# Fitting a nanobody to the helix and strands of an S24 peptidase

This site on an S24 family peptidase from an unclassified Paenibacillus posed a problem of mixed chemistry. Aromatic and aliphatic side chains lay among charged groups and exposed backbone, so a binder had to cover greasy surface without leaving polar atoms buried and unpaired. All structures and binding effects described here were predicted by computation, and none was measured.

Target sequence: MPCNSPFLKILYQIISSWRRNMGKFSYRATDNSMSGDRIYIGDVLIIEETQSYLPNEICAIANQSDISMLEFRRVEETETGHRLKASNIEIKEEIREHVIIVGRVVMAYRTP

Starting nanobody, a VHH of 112 residues: EVQLVESGGGLVQAGGSLRLSCVASGIIGPPIAMAWYRQPPGNERDWVATIFRDSTDYADSVKGRFTVSRDNAKNTLYLQMNSLEPEDTATYYCWDKFLQIWGQGTLVTVSS

The predicted pose of the binder on its target:
């Protein structure tokens, strides 16, 4: 297995970038994936940095191609990867082998 | 309410230096993903530099001349501009990627 593969470098950069701060940060939702939880586009989400999660928590997941883009799903481990569940009924659940969890949503609010 | 306010622009001779500031207010936690853009007169807004936590990246046209940095205690993003050229003349904007907000801009004019 090549030690310098582009995937391994990207994953290392993401881990290094996210692991150092175990605080909270703000992120504006860019889609309605969690509308079943009353989270809509434009809402400001407060995210607690963590890689640990429970099945009922809404996780912030970093995009592997752009680690500054986040998506929000509930996450369950499976034999082959992770089951990602949106609360928007129009978005089908997905199984994904690799998931980069950067935090969990602890609050959401709507700006006027 | 989250706001970004740029300052430090002005008139400078070619070869000179300026330091721009962008002060963020009303955010919870430190700003994570921020960028500088510039809009030359009569042209579209161009990317200049990005900072994501401890990582930085620059447009080819400014590498080696511009340095982005920040002071998390003051929620302030800086752009140090050295060896300025007339082609650097533009309105410079600060942008917060996570919150998707722009500052008002600060004008930099580089005379020959």
């Amino acid at each position: 297995m090549p030690c310098n593969s582009p995937f391994l470098k990207i994953l290392y950069q993401i881990i290094s970038s996210w692991r150092r701060n175990m605080g909270k940060f703000s992120y504006r939702a860019t889609d309605n994936s969690m509308s079943g939880d009353r989270i809509y586009i434009g809402d400001v989400l407060i995210i607690e940095e963590t890689q640990s999660y429970l099945p009922n928590e809404i996780c912030a997941i970093a995009n592997q191609s752009d680690i500054s883009m986040l998506e929000f799903r509930r996450v369950e481990e499976t034999e082959t990867g992770h089951r990602l569940k949106a609360s928007n009924i129009e978005i089908k659940e997905e199984i994904r082998e690799h998931v980069i969890i950067v935090g969990r949503v602890v609050m959401a609010y709507r700006t006027p | 309410e989250v706001q970004l306010v740029e300052s430090g622009g002005g008139l400078v001779q070619a070869g000179g230096s300026l330091r721009l500031s962008c002060v963020a207010s009303g955010i919870i936690g430190p700003p994570i993903a921020m960028a500088w853009y510039r809009q030359p007169p009569g042209n579209e807004r161009d990317w200049v530099a990005t900072i994501f936590r401890d990582s930085t990246d620059y447009a080819d046209s400014v590498k080696g001349r511009f340095t982005v940095s920040r002071d998390n205690a003051k929620n302030t993003l800086y752009l140090q501009m050295n060896s300025l050229e007339p082609e650097d003349t533009a309105t410079y904007y600060c942008w917060d990627k996570f919150l998707q907000i722009w500052g008002q801009g600060t004008l930099v004019t580089v005379s020959s």

Numbering runs sequentially along each chain and follows no antibody scheme. Each round was compared with the baseline, the best design up to that point.

## The loops around target E49 and T30

Round 1 made R53→H in CDR2. The arginine had rested against target S17, W18 and N21, hydrogen-bonding to the S17 backbone and forming a salt bridge with target E49. When the replacement was modeled, the complex was about as stable as before, and the baseline stayed. Histidine kept everything but the salt bridge, which suggested that this charge pair added little in the starting design.

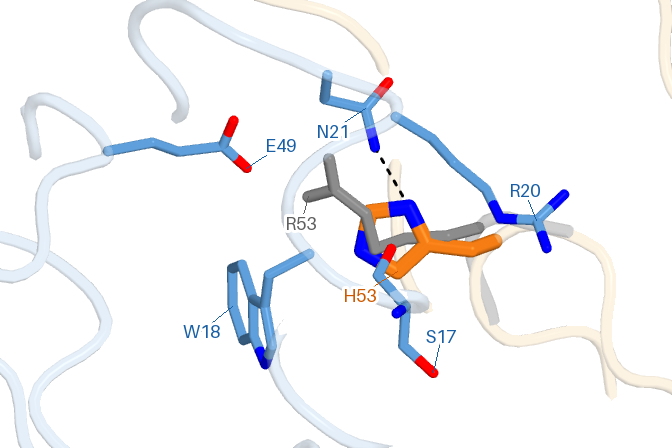
R53→H beside target S17, W18, N21 and E49, with the old side chain gray, the new one orange and target residues blue. Only one of the repeated predictions is pictured each time, with dashes for its possible hydrogen bonds; the text follows the consensus of the predictions, so the two can differ.

Round 2 tried I32→Y in CDR1, where isoleucine had touched target F25. The variant was predicted to bind more tightly and became the baseline. Tyrosine still met F25 but also reached target E49, packing against it and forming a hydrogen bond. A ring with a polar tip probably suited this border between aromatic and acidic surface.

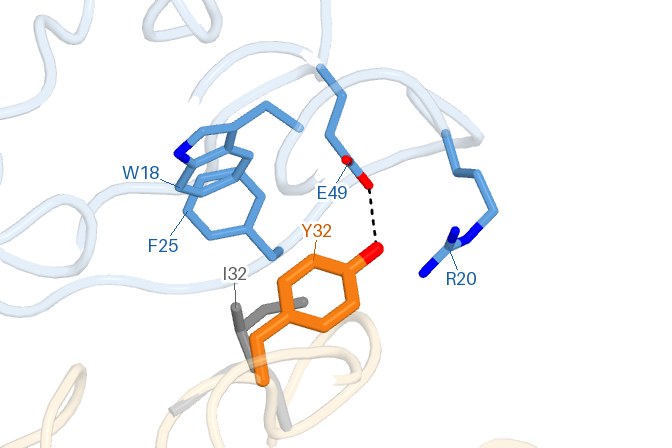
I32→Y with target W18, F25 and E49.

Round 3 introduced Q100→R in CDR3, at a glutamine that had only grazed target R28. With arginine in place, the binder underperformed the baseline in the prediction and was set aside. The new side chain lay against target T30 without a hydrogen bond, perhaps too little return for bringing a positive charge near R28.

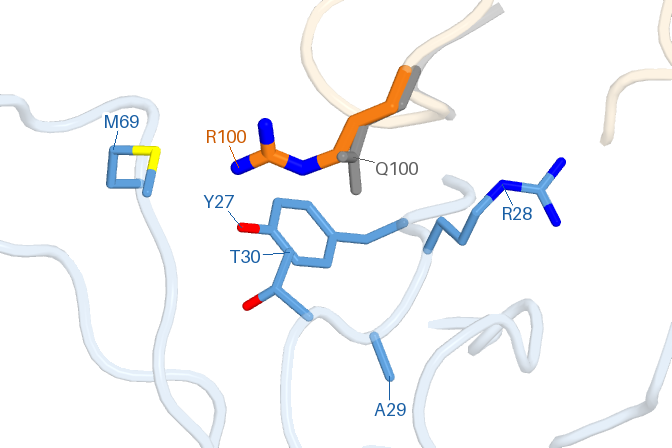
Q100→R near target R28, T30 and M69.

## CDR1 and CDR3 along the target strand

Round 4 combined G29→T + Y32→L + K97→L + Q100→R. Binder G29 had brushed target K24 and F25, and Y32 had engaged target F25 and E49. Binder K97 had made a salt bridge to target D66 and both packed against and hydrogen-bonded to S68, while Q100 had skimmed target R28. The computed outcome was a more stable complex, and all four replacements entered the baseline.

The pose shifted. Binder T29 settled against target K24, F25 and I46 and hydrogen-bonded to both the backbone and side chain of S26. Binder L32 met target W18 and F25, L97 met target I67, and R100 lay on target T30 with a hydrogen bond to the S68 backbone. Elsewhere, binder I28 exchanged its backbone bonds to target S26 for contact with Y109, F52 left target S68, S55 reached target Q13, and K63 came near the like-charged target K9. Threonine's methyl and hydroxyl seemed well matched to a strand offering both packing and hydrogen bonds, but this round could not assign the gain to any one replacement.

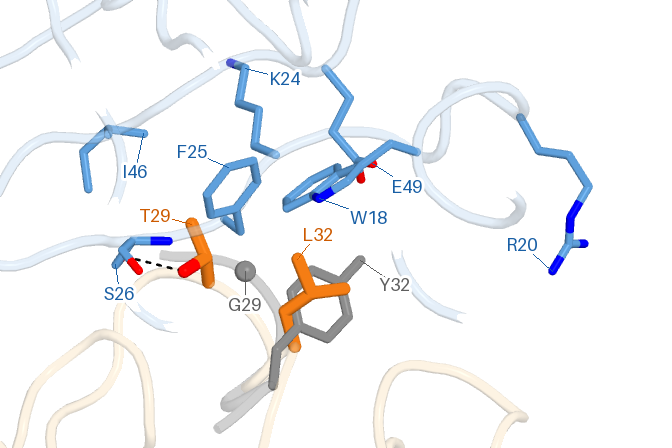
G29→T + Y32→L with target W18, K24, F25, S26, I46 and E49.

Round 5 made L32→F + R53→K + L97→F + R100→Q. The two leucines had covered target W18, F25 and I67. Binder R53 had touched target M22 and paired with E49, and R100 had held target T30 and S68. Per the model, binding fell sharply, with no reliable placement of the nanobody, and the baseline stood. Two larger rings may have crowded the interface, though the cause could not be isolated.

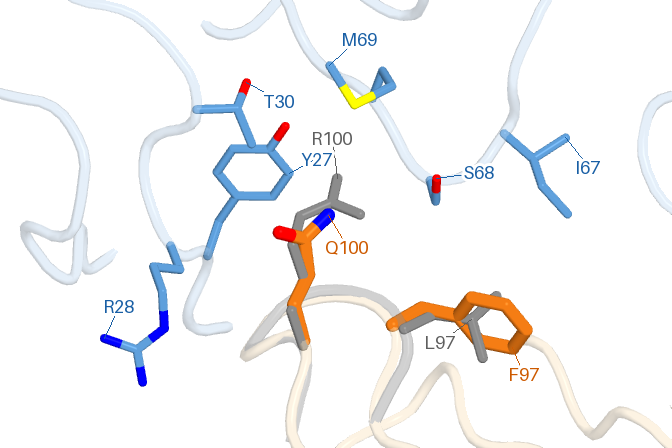
R100→Q + L97→F laid onto the earlier design's pose, near target T30, I67 and S68.

Round 6 tested F98→L alone. This CDR3 phenylalanine had nestled among target W18, F25, Y27 and S68, its backbone hydrogen-bonded to that of target R28. Predicted affinity was far lower, and phenylalanine stayed. Leucine made only glancing contacts and lost the backbone bond, while binder T29 and L99 came away from target I46 and V44, respectively. The broad, flat ring apparently filled this aromatic cluster in a way that leucine could not.

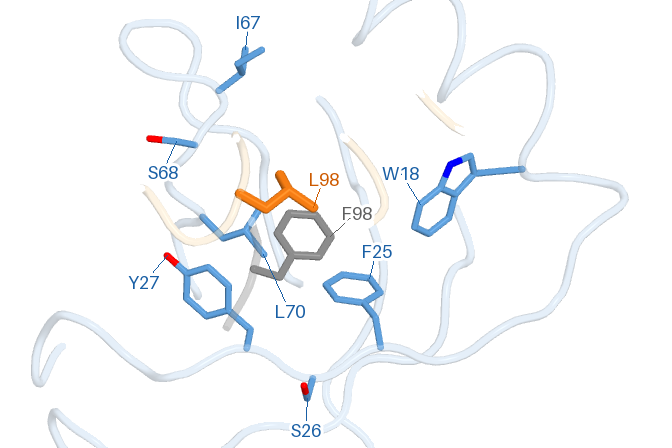
F98→L among target W18, F25, Y27, I67 and S68.

## The helix face

Round 7 made S55→I in CDR2, where serine had touched target Q13. Modeling the replacement gave a more stable complex, and it was carried forward. Isoleucine spanned target I10, Q13 and I14, on neighboring turns of the helix, and probably gained by covering hydrophobic surface beyond serine's reach. The salt bridge from binder D54 to target R20, seen in the starting design, also returned. Binder K63 moved away from target K9, and binder W47 left target P6.

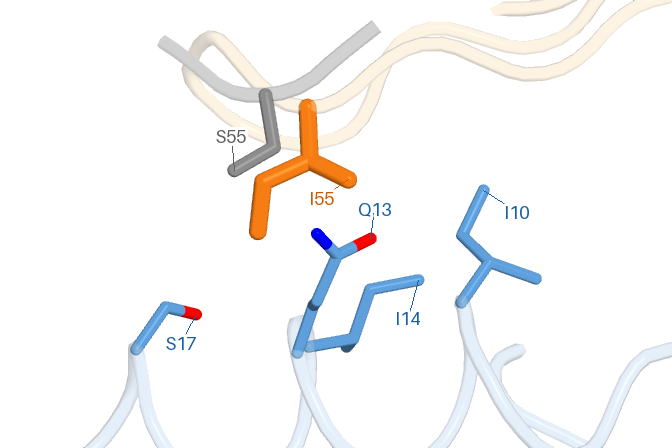
S55→I against target I10, Q13, I14 and S17.

## The aromatic cluster and its rim

Round 8 combined L32→V + R53→Q + L97→F + L99→Y. Binder L32 had contacted target W18 and F25, R53 target S17 and E49, and L97 target I67 and S68. Binder L99 had lain on target S26 and V44, with a backbone hydrogen bond to R28. The variant was predicted to bind far less tightly and was dropped. No dependable pose emerged to explain why. It shared L97→F with round 5, but that replacement was never tested alone.

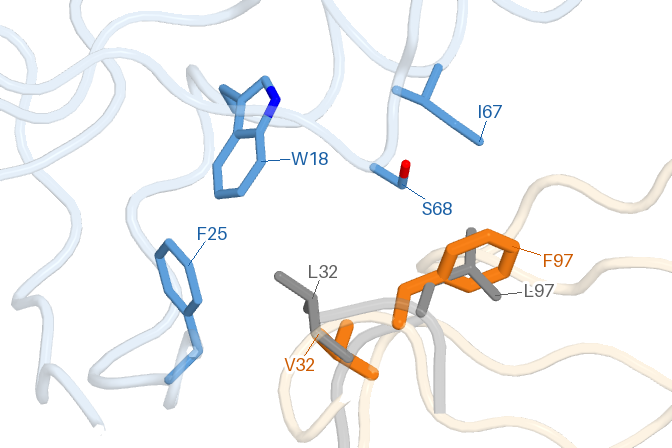
L97→F + L32→V superimposed on the earlier design's pose, with target W18, F25, I67 and S68.

Round 9 tried F98→V, replacing the ring that sat among target W18, F25, Y27 and S68. With valine there, the modeled binder fell far short of the baseline and found no convincing position on the target. The short, branched side chain presumably left much of the ring's space empty.

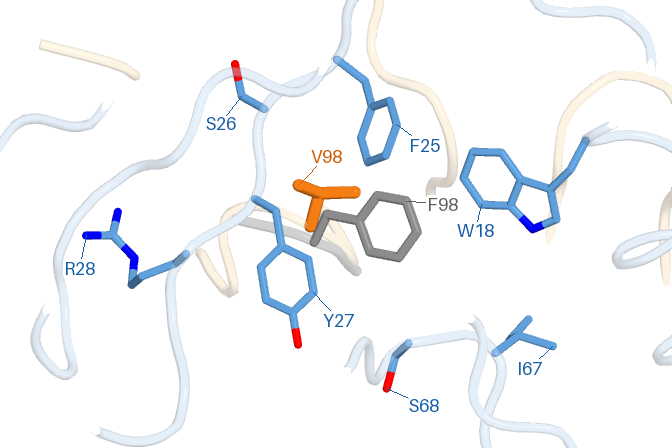
F98→V laid onto the earlier design's pose, among target W18, F25, Y27 and S68.

Round 10 made R100→Q, restoring the original residue where arginine had touched target T30 and bonded to the S68 backbone. The predicted effect was to destabilize the complex, so arginine remained. Glutamine hardly reached T30. Binder R53, I55 and L97 also lost packing on target S17, I14 and I67, despite new contacts elsewhere with target P6, F7 and I46. Read beside round 3, this suggested that arginine paid its way only when the surrounding replacements and shifted pose let it reach the S68 backbone.

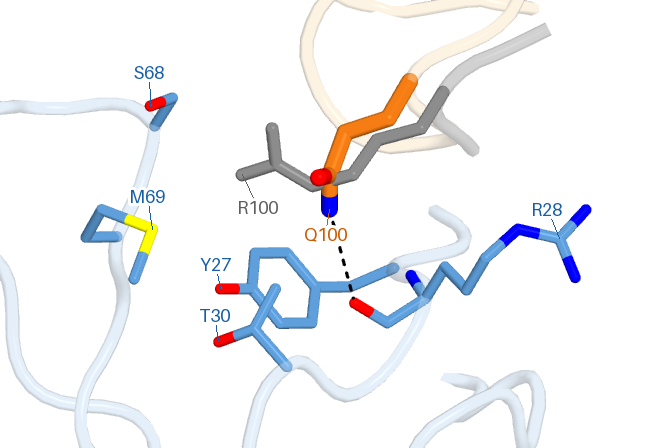
R100→Q near target R28, T30 and S68.

Round 11 put F98→I into the cluster of target W18, F25 and Y27 that phenylalanine had occupied. Computed binding moved steeply downward from the baseline, and the pose could not be trusted. Since isoleucine is strongly hydrophobic, greasiness alone seemed insufficient here without the ring's size and shape.

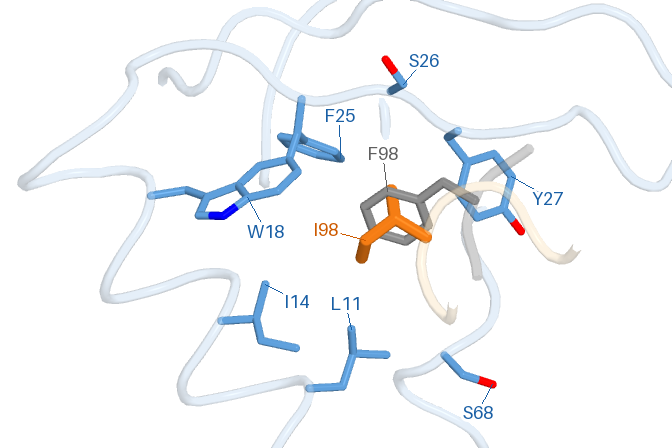
F98→I with target I14, W18, F25, Y27 and S68.

Round 12 made T29→S + R53→K + F98→M + L99→K. Binder T29, F98 and L99 had together lined the target strand from K24 to R28, while R53 had held target S17 and E49. Expected affinity was far below the baseline's, with no well-defined complex. Losing the ring fitted the other results at position 98, but removing threonine's methyl or placing a charge beside target V44 could also have contributed.

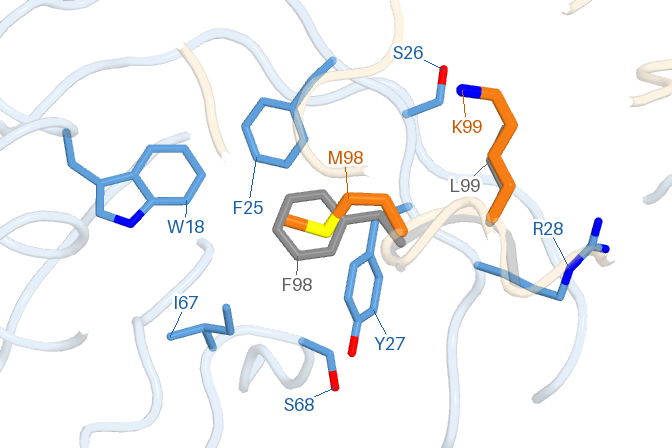
F98→M + L99→K overlaid on the earlier design's pose, with target W18, F25, S26, Y27 and R28.

## CDR2 against the helix

Round 13 combined T50→H + F52→I + I55→V + R100→D. Binder T50 had made no consistent contact, F52 had leaned on target I14 and W18, I55 had covered target I10, Q13 and I14, and R100 had engaged target T30 and S68. When this set was modeled, the complex was greatly destabilized, leaving no credible pose, and the baseline held. Smaller side chains may have uncovered the helix, and aspartate could not donate arginine's hydrogen bond, but these effects were not separable.

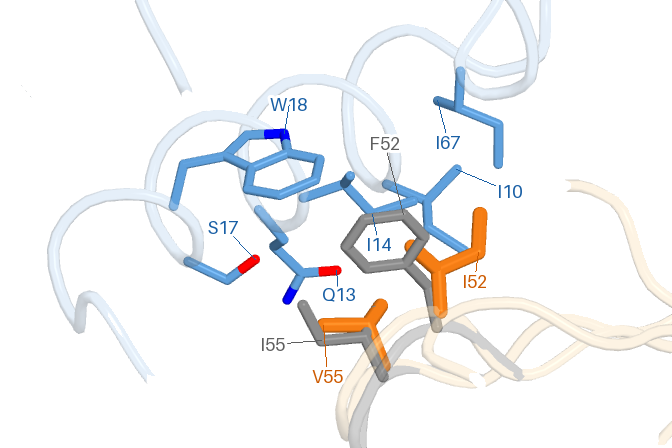
F52→I + I55→V placed on the earlier design's pose, beside target I10, Q13, I14 and W18.

Round 14 tested F52→M, at the ring that bridged target I14 and W18. This variant was predicted to bind less tightly and was not kept. Methionine held I14 but lost W18. Binder R53 and I55 also lost packing on target S17 and I14, although W47 and T50 picked up target P6 and I10. A flexible chain was probably a poor substitute for a ring against tryptophan.

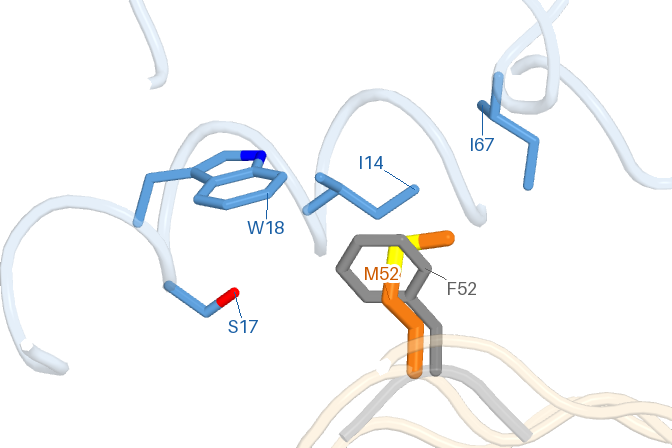
F52→M with target I14, S17, W18 and I67.

Round 15 tried F52→L at the same contact with target I14 and W18. Carrying leucine, the binder underperformed the baseline in the model. The side chain found no steady partner, and both the hydrogen bond from binder R53 to target S17 and the salt bridge from binder D54 to target R20 disappeared. Together, these two rounds suggested that phenylalanine also helped seat its CDR2 neighbors.

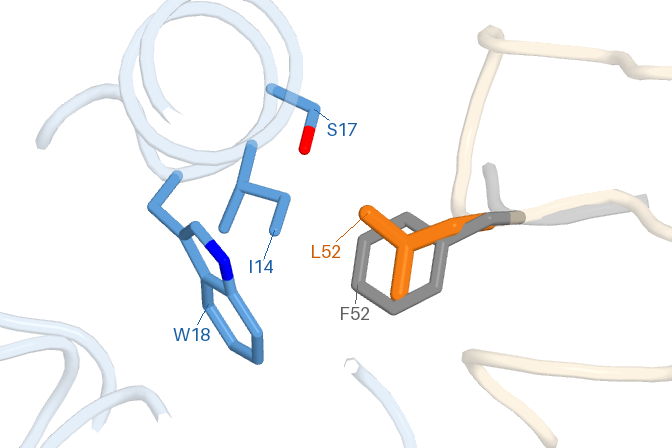
F52→L beside target I14, S17 and W18.

Round 16 made R53→Q, where arginine had packed against and hydrogen-bonded to target S17 while pairing with E49. The computed result was a less stable complex, and arginine stayed. Glutamine hydrogen-bonded to target S17 and N21, but the E49 salt bridge was gone, as was that between binder D54 and target R20. Because histidine had given up E49 without evident cost in round 1, the penalty may have reflected the changed pose or the loss of both charge pairs.

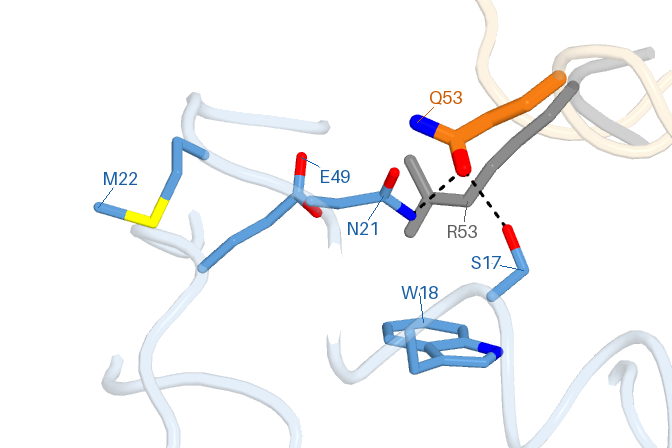
R53→Q with target S17, N21, M22 and E49.

Round 17 combined I55→V + T56→I + D57→Y + R100→A. Binder I55 had spanned target I10, Q13 and I14, with T56 grazing I10 and D57 resting on it, while R100 had held target T30 and S68. Per the model, binding dropped far below the baseline. Tyrosine reached target I10 and Q13, but valine only brushed S17, binder I56 and A100 had no stable contacts, and D54 lost target R20. The new ring likely could not offset the losses at both the helix and the CDR3 rim.

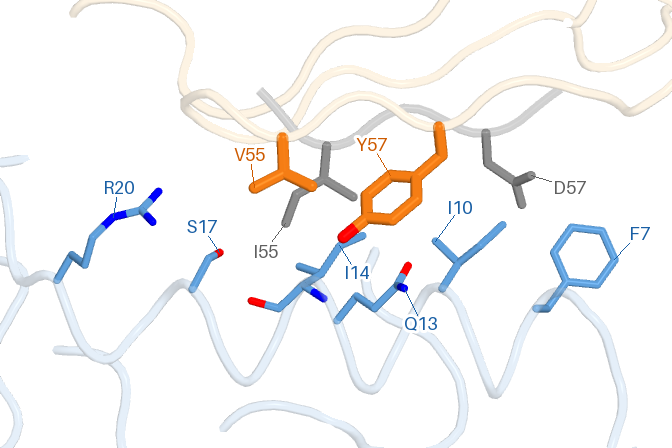
D57→Y + I55→V near target I10, Q13, I14 and S17.

## CDR3 beside target V44

Round 18 made L99→G. Leucine had packed against target S26 and V44 while its backbone bonded to R28. Predicted affinity was much lower, and leucine was retained. Glycine preserved the backbone bond but none of that packing, and binder L97 lost target I67. New contacts elsewhere with target P6, M22 and I46 did not compensate. Lost hydrophobic cover and a looser CDR3 were both plausible causes.

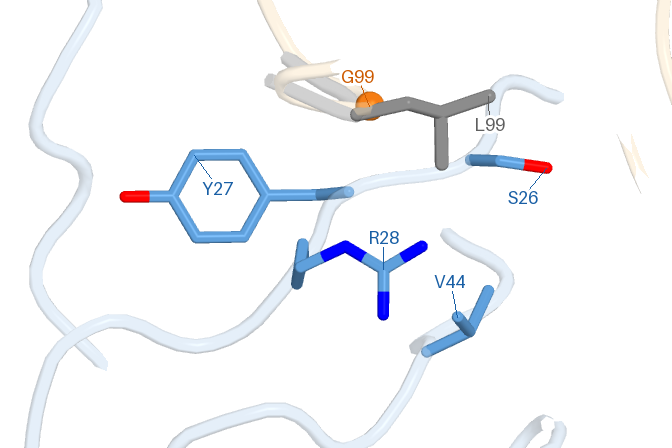
L99→G with target S26, Y27, R28 and V44.

## The whole interface

The best design was the baseline established in round 7, differing from the start by G29→T + I32→L + S55→I + K97→L + Q100→R. It was predicted to bind far better than the starting nanobody, with a confidently modeled interface.

Final sequence: EVQLVESGGGLVQAGGSLRLSCVASGIITPPLAMAWYRQPPGNERDWVATIFRDITDYADSVKGRFTVSRDNAKNTLYLQMNSLEPEDTATYYCWDLFLRIWGQGTLVTVSS

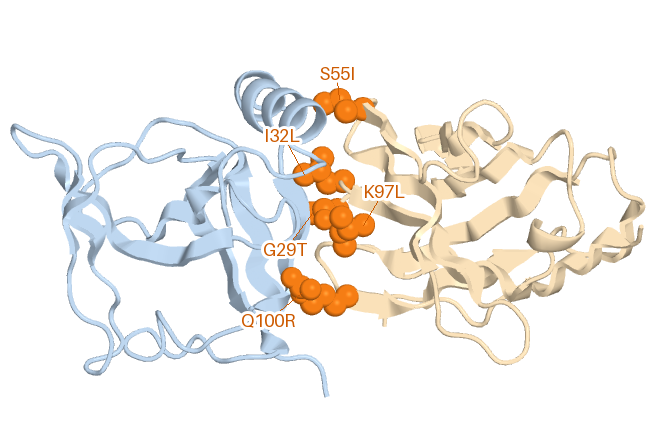
The final complex, with the target pale blue, the binder pale orange and side chains that differ from the start as orange spheres.

The predictions favored a binder built around two phenylalanines, F98 among target W18, F25 and Y27, and F52 against target I14 and W18. They also favored substantial aliphatic side chains nearby, with L99 over target V44 and I55 along the helix. Binder T29 on the strand and leucines at 32 and 97 belonged to the preferred arrangement, though their support came only as a group. At the polar rim, the final pose favored R53 near target E49 and R100 within reach of the target S68 backbone, with D54 paired to target R20. The value of both arginines depended on their setting.

The predictions argued against swapping either ring for a nonaromatic side chain, above all at 98, against stripping the side chain from 99, and against disturbing several contacts of this pose at once.